The target is a PF08974 domain protein from Propionibacterium acidifaciens.

Target sequence: MLISCFVAPDDEQAAQVIDWPSGPVEPAGDAEGQDAFPVVDTKIEPVVTLTKLAEILSGIPYDELAADKRISTLLAQKDEYEVLVLTVSDSVKAALAGASDEDLVRAAGPWSQIEEFHGLIDPDDLLEVMRELGLLARQAVDSGHSMYVWWCA

Starting nanobody sequence: QVQLQESGGGLVQAGGSLRLSCAASGSISIFNIMGWYRQAPGKQRELVAHSTFNGSTIYADSVKGRFTISRDNAKNTVYLQMNSLKPEDTAVYYCNAVNLRSDGSIDKYWGQGTQVTVSS

Computed backbone of the complex, before any changes:
Amino acid sequence: MLISCFVAPDDEQAAQVIDWPSGPVEPAGDAEGQDAFPVVDTKIEPVVTLTKLAEILSGIPYDELAADKRISTLLAQKDEYEVLVLTVSDSVKAALAGASDEDLVRAAGPWSQIEEFHGLIDPDDLLEVMRELGLLARQAVDSGHSMYVWWCA
Amino acid sequence: QVQLQESGGGLVQAGGSLRLSCAASGSISIFNIMGWYRQAPGKQRELVAHSTFNGSTIYADSVKGRFTISRDNAKNTVYLQMNSLKPEDTAVYYCNAVNLRSDGSIDKYWGQGTQVTVSS
């Protein structure tokens, strides 16, 4: 199971990643030779867990964040859902991009306690992931691009 | 632990309409994808349409403008309205559901299939 968060200019370009066997890090086929998209490889489920992180960071209630159509819009799938490309909402992107390192440090404990982690993930490991995702989200904001997920079962 | 109950298939003349239904029960995730695939004799199973929990829809090119997928999230039920049916739409139609699990796994469930036959 491989899960990558990445940044792309728009939904059409993000959807092309479905045809890249190694995901966003390595353009393939007709895209061979293009620059790779900025990416963070993560071992973390990227829909429920990131929405709960955005709630912790922003104070916006989970149900409000989850009502956004872009929270997990399926842009592409391959091999009967063995590979997916999904959107990350602008709200989640903004929460990650706007968090200071102090905000991330404060969020690591509460985030580690969400049911989805089953008490199995060290807050210090989560903090490292949050810092990488924060940098990625800031790249998206600075370039006017969007965040996406490549999810390979 | 997801069970899919399909209904609505049958025999229809070309140009006719059918409506398929599929209800999911059991441990279906709030983050799910439900939809329809079909398999004609001698062909591989192909996507017809799917709908995500947030209402996003995708259709195969061959059915765009003729088929409409809809869902009722309160009942975890997906519907496929099939209009302007053609003989080439003849196939076994399978409902499917996909759970995106919190551990990062993707669980897939399939119905038993319902025959749709379009006579010329």

Every structure and binding outcome here is a model's prediction, and none has been measured in an experiment.

## Round 1: Ile58Pro and Asn96Lys

What happens when the nanobody takes Ile58Pro in CDR2 and Asn96Lys in CDR3? Predicted affinity decreases, and the starting design remains the parent sequence. Pro58 gives up a faint contact with target Leu74 and Leu75. Lys96 settles against target Tyr81, but framework residues Tyr37, Arg45 and Trp110 all lose hold of target Glu80. That loss, which includes a salt bridge, may explain the result, though neither mutation can be singled out.

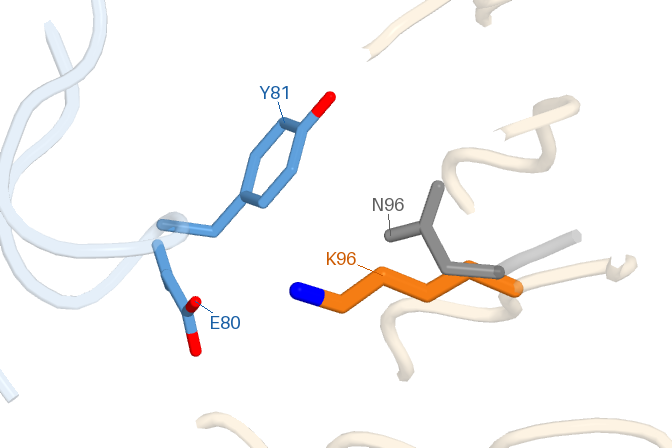
Asn96Lys, with the old side chain in gray, the new one in orange, and target Glu80 and Tyr81 in blue. Throughout, dashed lines are the polar contacts of just the one model drawn; the description keeps to bonds found in a majority of the models.

## Round 2: Ile30Thr

How does Ile30Thr, a smaller and more polar residue in CDR1, fare? It is predicted to be advantageous and joins the parent sequence. Neither side chain makes lasting contact with the target, so the contacts do not explain the gain.

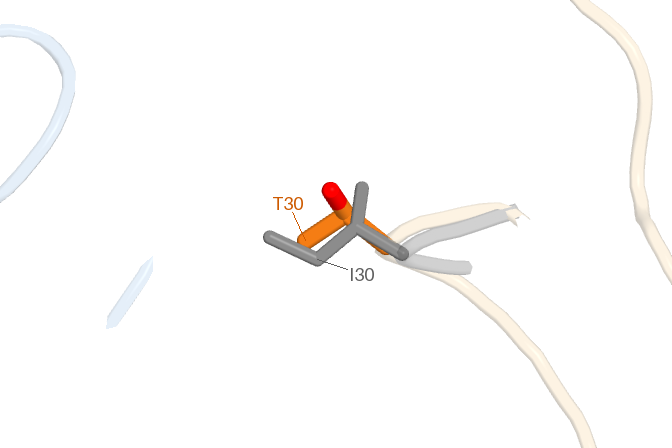
Ile30Thr, with no target residue close enough to be drawn.

## Round 3: Leu100Tyr and Gly104Ala

What if two CDR3 residues grow, through Leu100Tyr and Gly104Ala? Predicted affinity increases, and both mutations are carried forward. Where Leu100 rests on target Trp151, Tyr100 also reaches Leu84 and Leu86. Ala104 keeps the backbone hydrogen bond to target Trp151 and adds contact with Met1 and Glu45.

Fuller packing here may outweigh binder Phe31 parting from target Val47, Val48 and Ile71. The credit belongs to the pair.

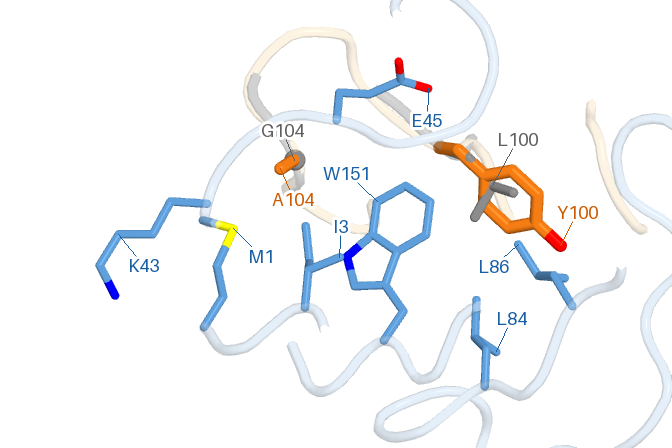
Leu100Tyr and Gly104Ala among target residues including Met1, Glu45, Leu84, Leu86 and Trp151.

## Round 4: Phe53Ala

What does removing an aromatic ring from CDR2 with Phe53Ala do? By the model, the nanobody becomes more likely to bind, so Ala53 is kept. Neither residue holds onto the target, and binder Tyr100 loses its contact with target Leu86. The loop may sit better without the ring, but the contacts offer no explanation.

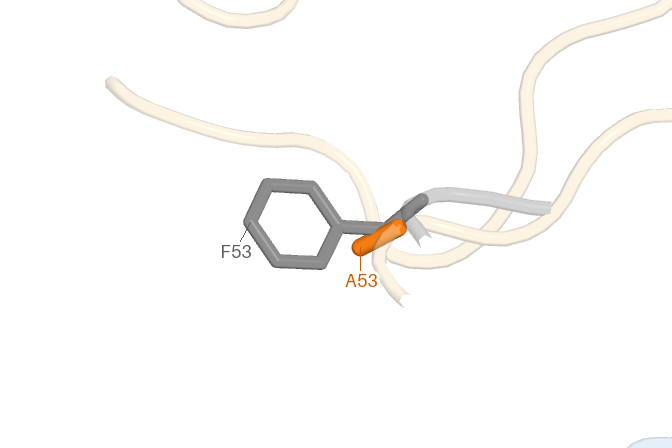
Phe53Ala, with no target residue near enough to show.

## Round 5: Asn96Val

Does it matter if Asn96Val puts a hydrophobic residue at the base of CDR3? The mutation is predicted to be tolerated, with about the same affinity, and the parent sequence stays. Valine firms up a glancing contact with target Tyr81. Binder Tyr100 regains target Leu86, and binder Lys108 hydrogen bonds to the backbone of target Glu80. Extra contacts need not make a better design.

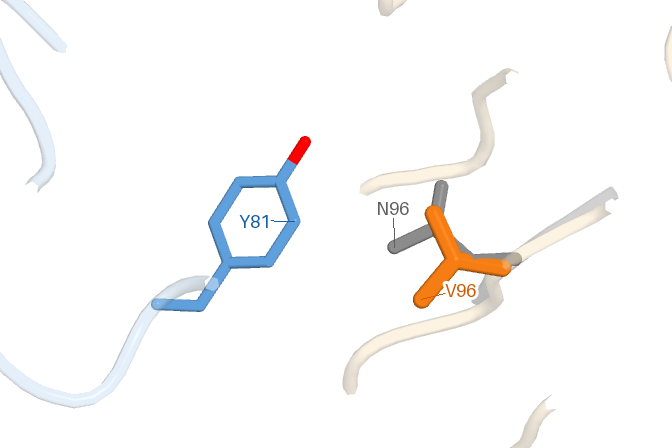
Asn96Val beside target Tyr81.

## Round 6: Ile33Glu and Ser105Gly

And Ile33Glu in CDR1, together with Ser105Gly in CDR3? Predicted affinity decreases sharply, and both are dropped. Glu33 lies against target Leu74 and Tyr81, as isoleucine does, while binder position 105 only grazes the target either way. Burying a carboxylate against leucine and an aromatic ring is a plausible cost, although glycine could also loosen CDR3.

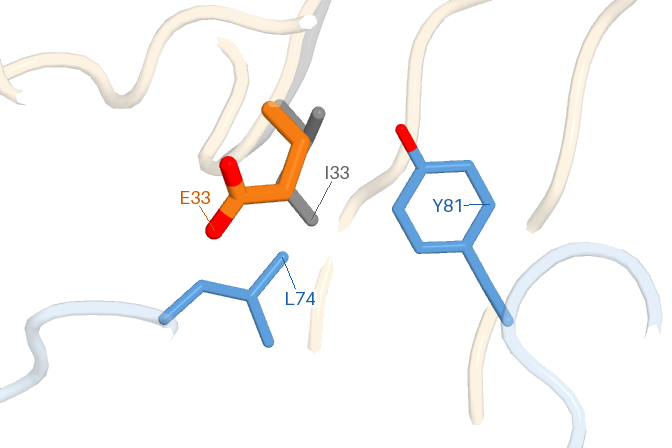
Ile33Glu with target Leu74 and Tyr81.

## Round 7: Thr52Ile

What should we expect from Thr52Ile in CDR2? The model makes this variant less likely to bind, so Thr52 stays. Isoleucine presses on target Leu74, which threonine only brushes. New hydrogen bonds link binder Tyr37 and Asn96 to target Tyr81, and binder Asn54 to target Thr73, but Tyr37 leaves target Glu80. The added bulk may shift the interface unfavorably, though these mixed changes do not settle it.

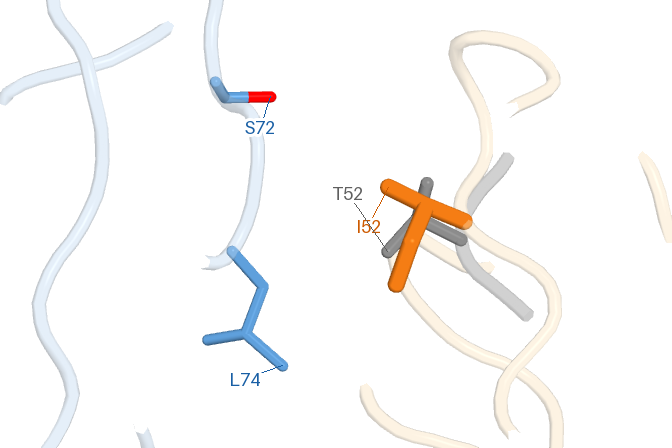
Thr52Ile near target Ser72 and Leu74.

## Round 8: Ser102Arg

How is a positive charge in CDR3, from Ser102Arg, received? It is predicted to be damaging and is not kept. Ser102 sits against target Glu116 and hydrogen bonds to His118. Arginine forms a salt bridge with Glu116, but loses that hydrogen bond and comes close to target Lys52. Repulsion and the missing bond probably cost more than the bridge returns.

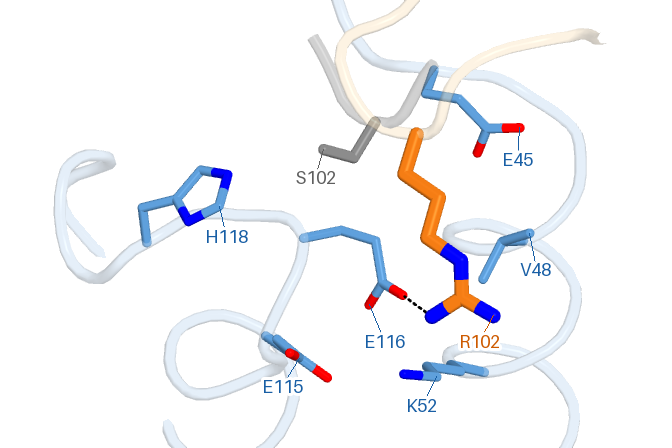
Ser102Arg with target residues including Lys52, Glu116 and His118.

## Round 9: Tyr100Leu and Ala104Gly

What if Tyr100Leu and Ala104Gly restore the original CDR3? Predicted affinity decreases, and the parent sequence retains Tyr100 and Ala104. Leucine touches target Leu84 and Trp151 just as tyrosine does. Glycine keeps the backbone bond to Trp151 but loses target Met1 and Glu45. This suggests a role for alanine's methyl group, although the two positions again change together.

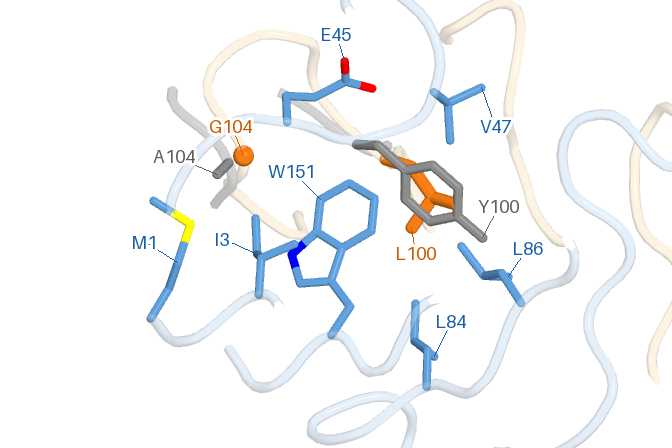
Tyr100Leu and Ala104Gly with target residues including Met1, Glu45, Leu84 and Trp151.

## Round 10: Asn54Gly

What follows when Asn54Gly removes a CDR2 side chain? Binding becomes less likely in the model, and Asn54 stays. Asparagine lies against target Lys69 and hydrogen bonds to its backbone, whereas glycine makes no persistent contact. CDR2 appears to lose an anchor on this target loop.

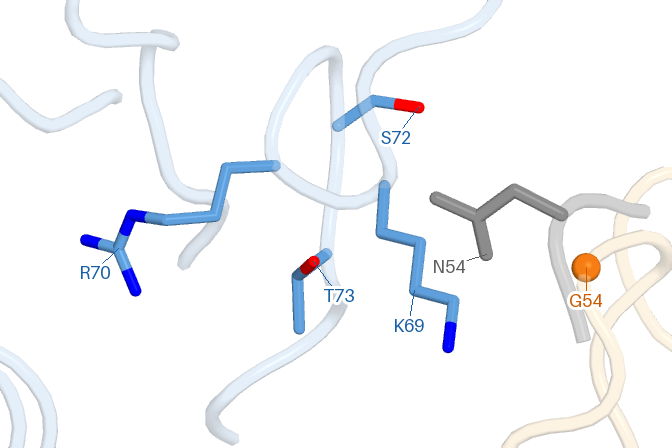
Asn54Gly beside target Lys69, Arg70, Ser72 and Thr73.

## Round 11: Lys108Thr

How about Lys108Thr, near the end of CDR3? Predicted affinity falls steeply, and the mutation is discarded. Lys108 lies along target Tyr81 and forms a salt bridge with Glu82. The short, neutral threonine does neither and only skims target Glu80, and the nanobody shifts on the target. Lysine's reach and charge seem to help hold it in place.

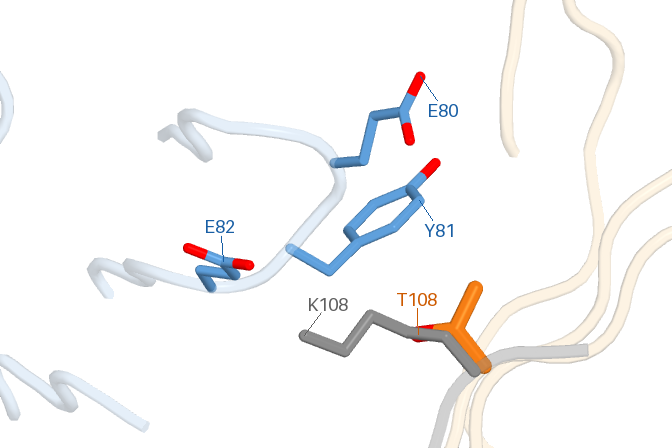
Lys108Thr with target Glu80, Tyr81 and Glu82.

## Round 12: Asn54Pro

What does a rigid ring do in CDR2, with Asn54Pro? It is predicted to be damaging, leaving the parent sequence unchanged. Proline still touches target Lys69, and binder Tyr100 picks up target Val47, but proline cannot donate the hydrogen bond to the Lys69 backbone. Taken with the glycine result, this suggests that the bond matters beyond simple contact.

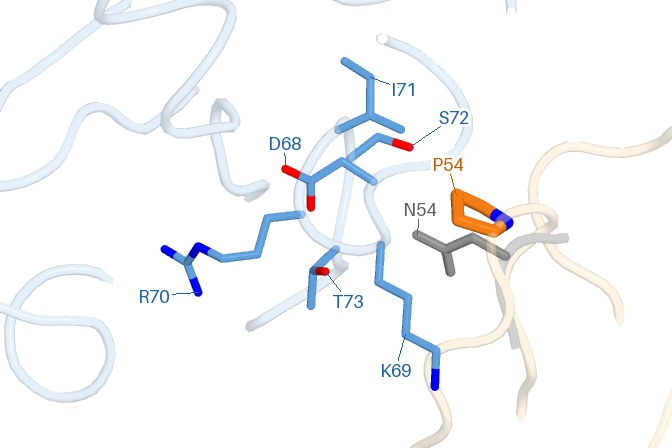
Asn54Pro alongside the target stretch from Asp68 to Thr73.

## Round 13: Thr52Met and Ala104Trp

What comes of pairing Thr52Met in CDR2 with Ala104Trp in CDR3? The variant is far less likely to bind, by the model, and neither mutation is kept. Met52 reaches target Thr73 and Leu74, and binder Asn54 and Asn96 gain hydrogen bonds. Trp104 adds target Phe117 but forfeits the backbone bond to Trp151, while binder Ile106 loses target Ala153. The large indole may displace CDR3, though methionine could share the blame.

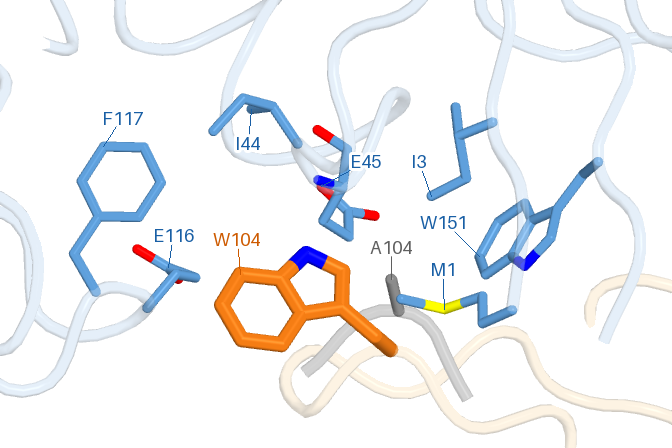
Ala104Trp among target residues including Met1, Glu45, Phe117 and Trp151.

## Round 14: Asn54Gln and Ala104Met

What about longer side chains in both loops, with Asn54Gln and Ala104Met? Predicted affinity decreases, so the parent sequence stands. Met104 keeps alanine's contacts and adds target Ile3, Lys43 and Ile44. Gln54 touches target Lys69 and Ile71 but lacks the bond to the Lys69 backbone. That loss matches the other replacements of Asn54, so methionine's own effect remains unknown.

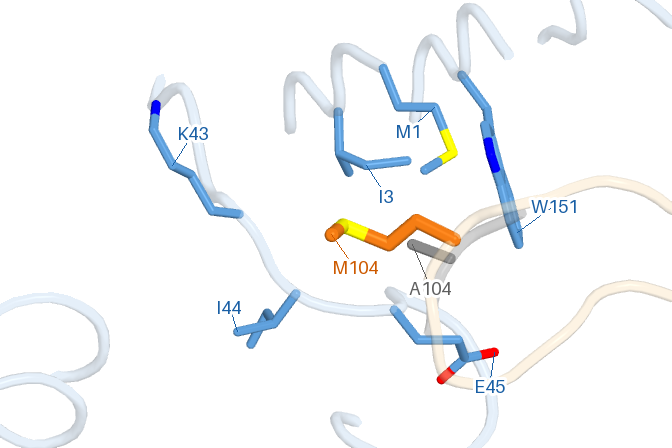
Ala104Met with target Met1, Ile3, Lys43, Ile44, Glu45 and Trp151.

## Round 15: His50Trp

How does CDR2 respond to the larger ring of His50Trp? The mutation is predicted to be severely damaging, and His50 stays. Histidine nestles against target Leu74 and Tyr81 and hydrogen bonds to the latter. With tryptophan, the model cannot place the nanobody reliably, so there are no new contacts to interpret. The site may simply be too tight.

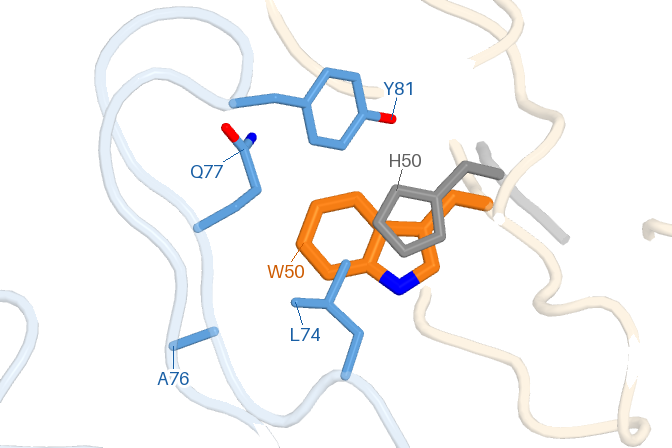
His50Trp with target Leu74, Ala76, Gln77 and Tyr81.

## What the target wants

The best design carries Ile30Thr, Phe53Ala, Leu100Tyr and Gly104Ala. It is predicted to be far more likely to bind than the starting nanobody, and its interface is modelled with confidence.

Final sequence: QVQLQESGGGLVQAGGSLRLSCAASGSISTFNIMGWYRQAPGKQRELVAHSTANGSTIYADSVKGRFTISRDNAKNTVYLQMNSLKPEDTAVYYCNAVNYRSDASIDKYWGQGTQVTVSS

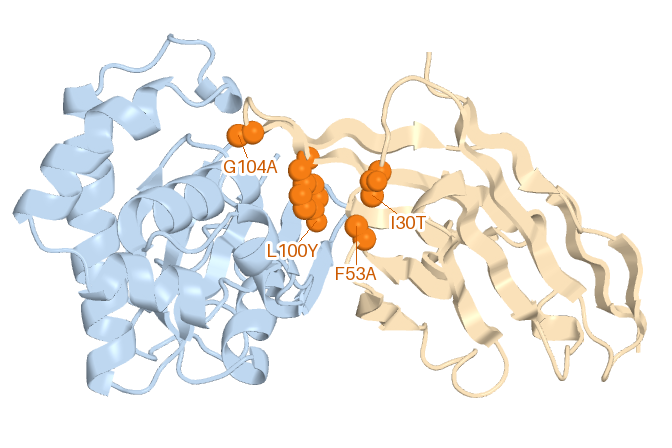
The final complex, with the target in pale blue, the binder in pale orange and the mutated side chains as orange spheres.

The predictions favor a binder that surrounds target Tyr81 and Leu74, using hydrophobic Ile33 and a compact, hydrogen-bonding His50, with Val98 also against the tyrosine. The target's neighboring Glu80 and Glu82 take positive partners in binder Arg45 and Lys108, while binder Tyr37 and Trp110 flank Glu80.

Around target Leu84 and Trp151, the model favors binder Tyr100 and Ala104 as a pair, supported by Ile106, with the backbone bond from position 104 intact. It also prefers short polar side chains at binder Asn54 and Ser102, which bond to the target's Lys69 backbone and His118, respectively.

The predictions argue against extra bulk at binder positions 50 and 52, arginine at 102, and giving up Asn54 or Lys108. Charge at 33 or 96 and large residues at 104 are also suspect, though they appear only in paired mutations. Throughout, preserving well-placed hydrogen bonds and salt bridges seems to count for more than adding contacts.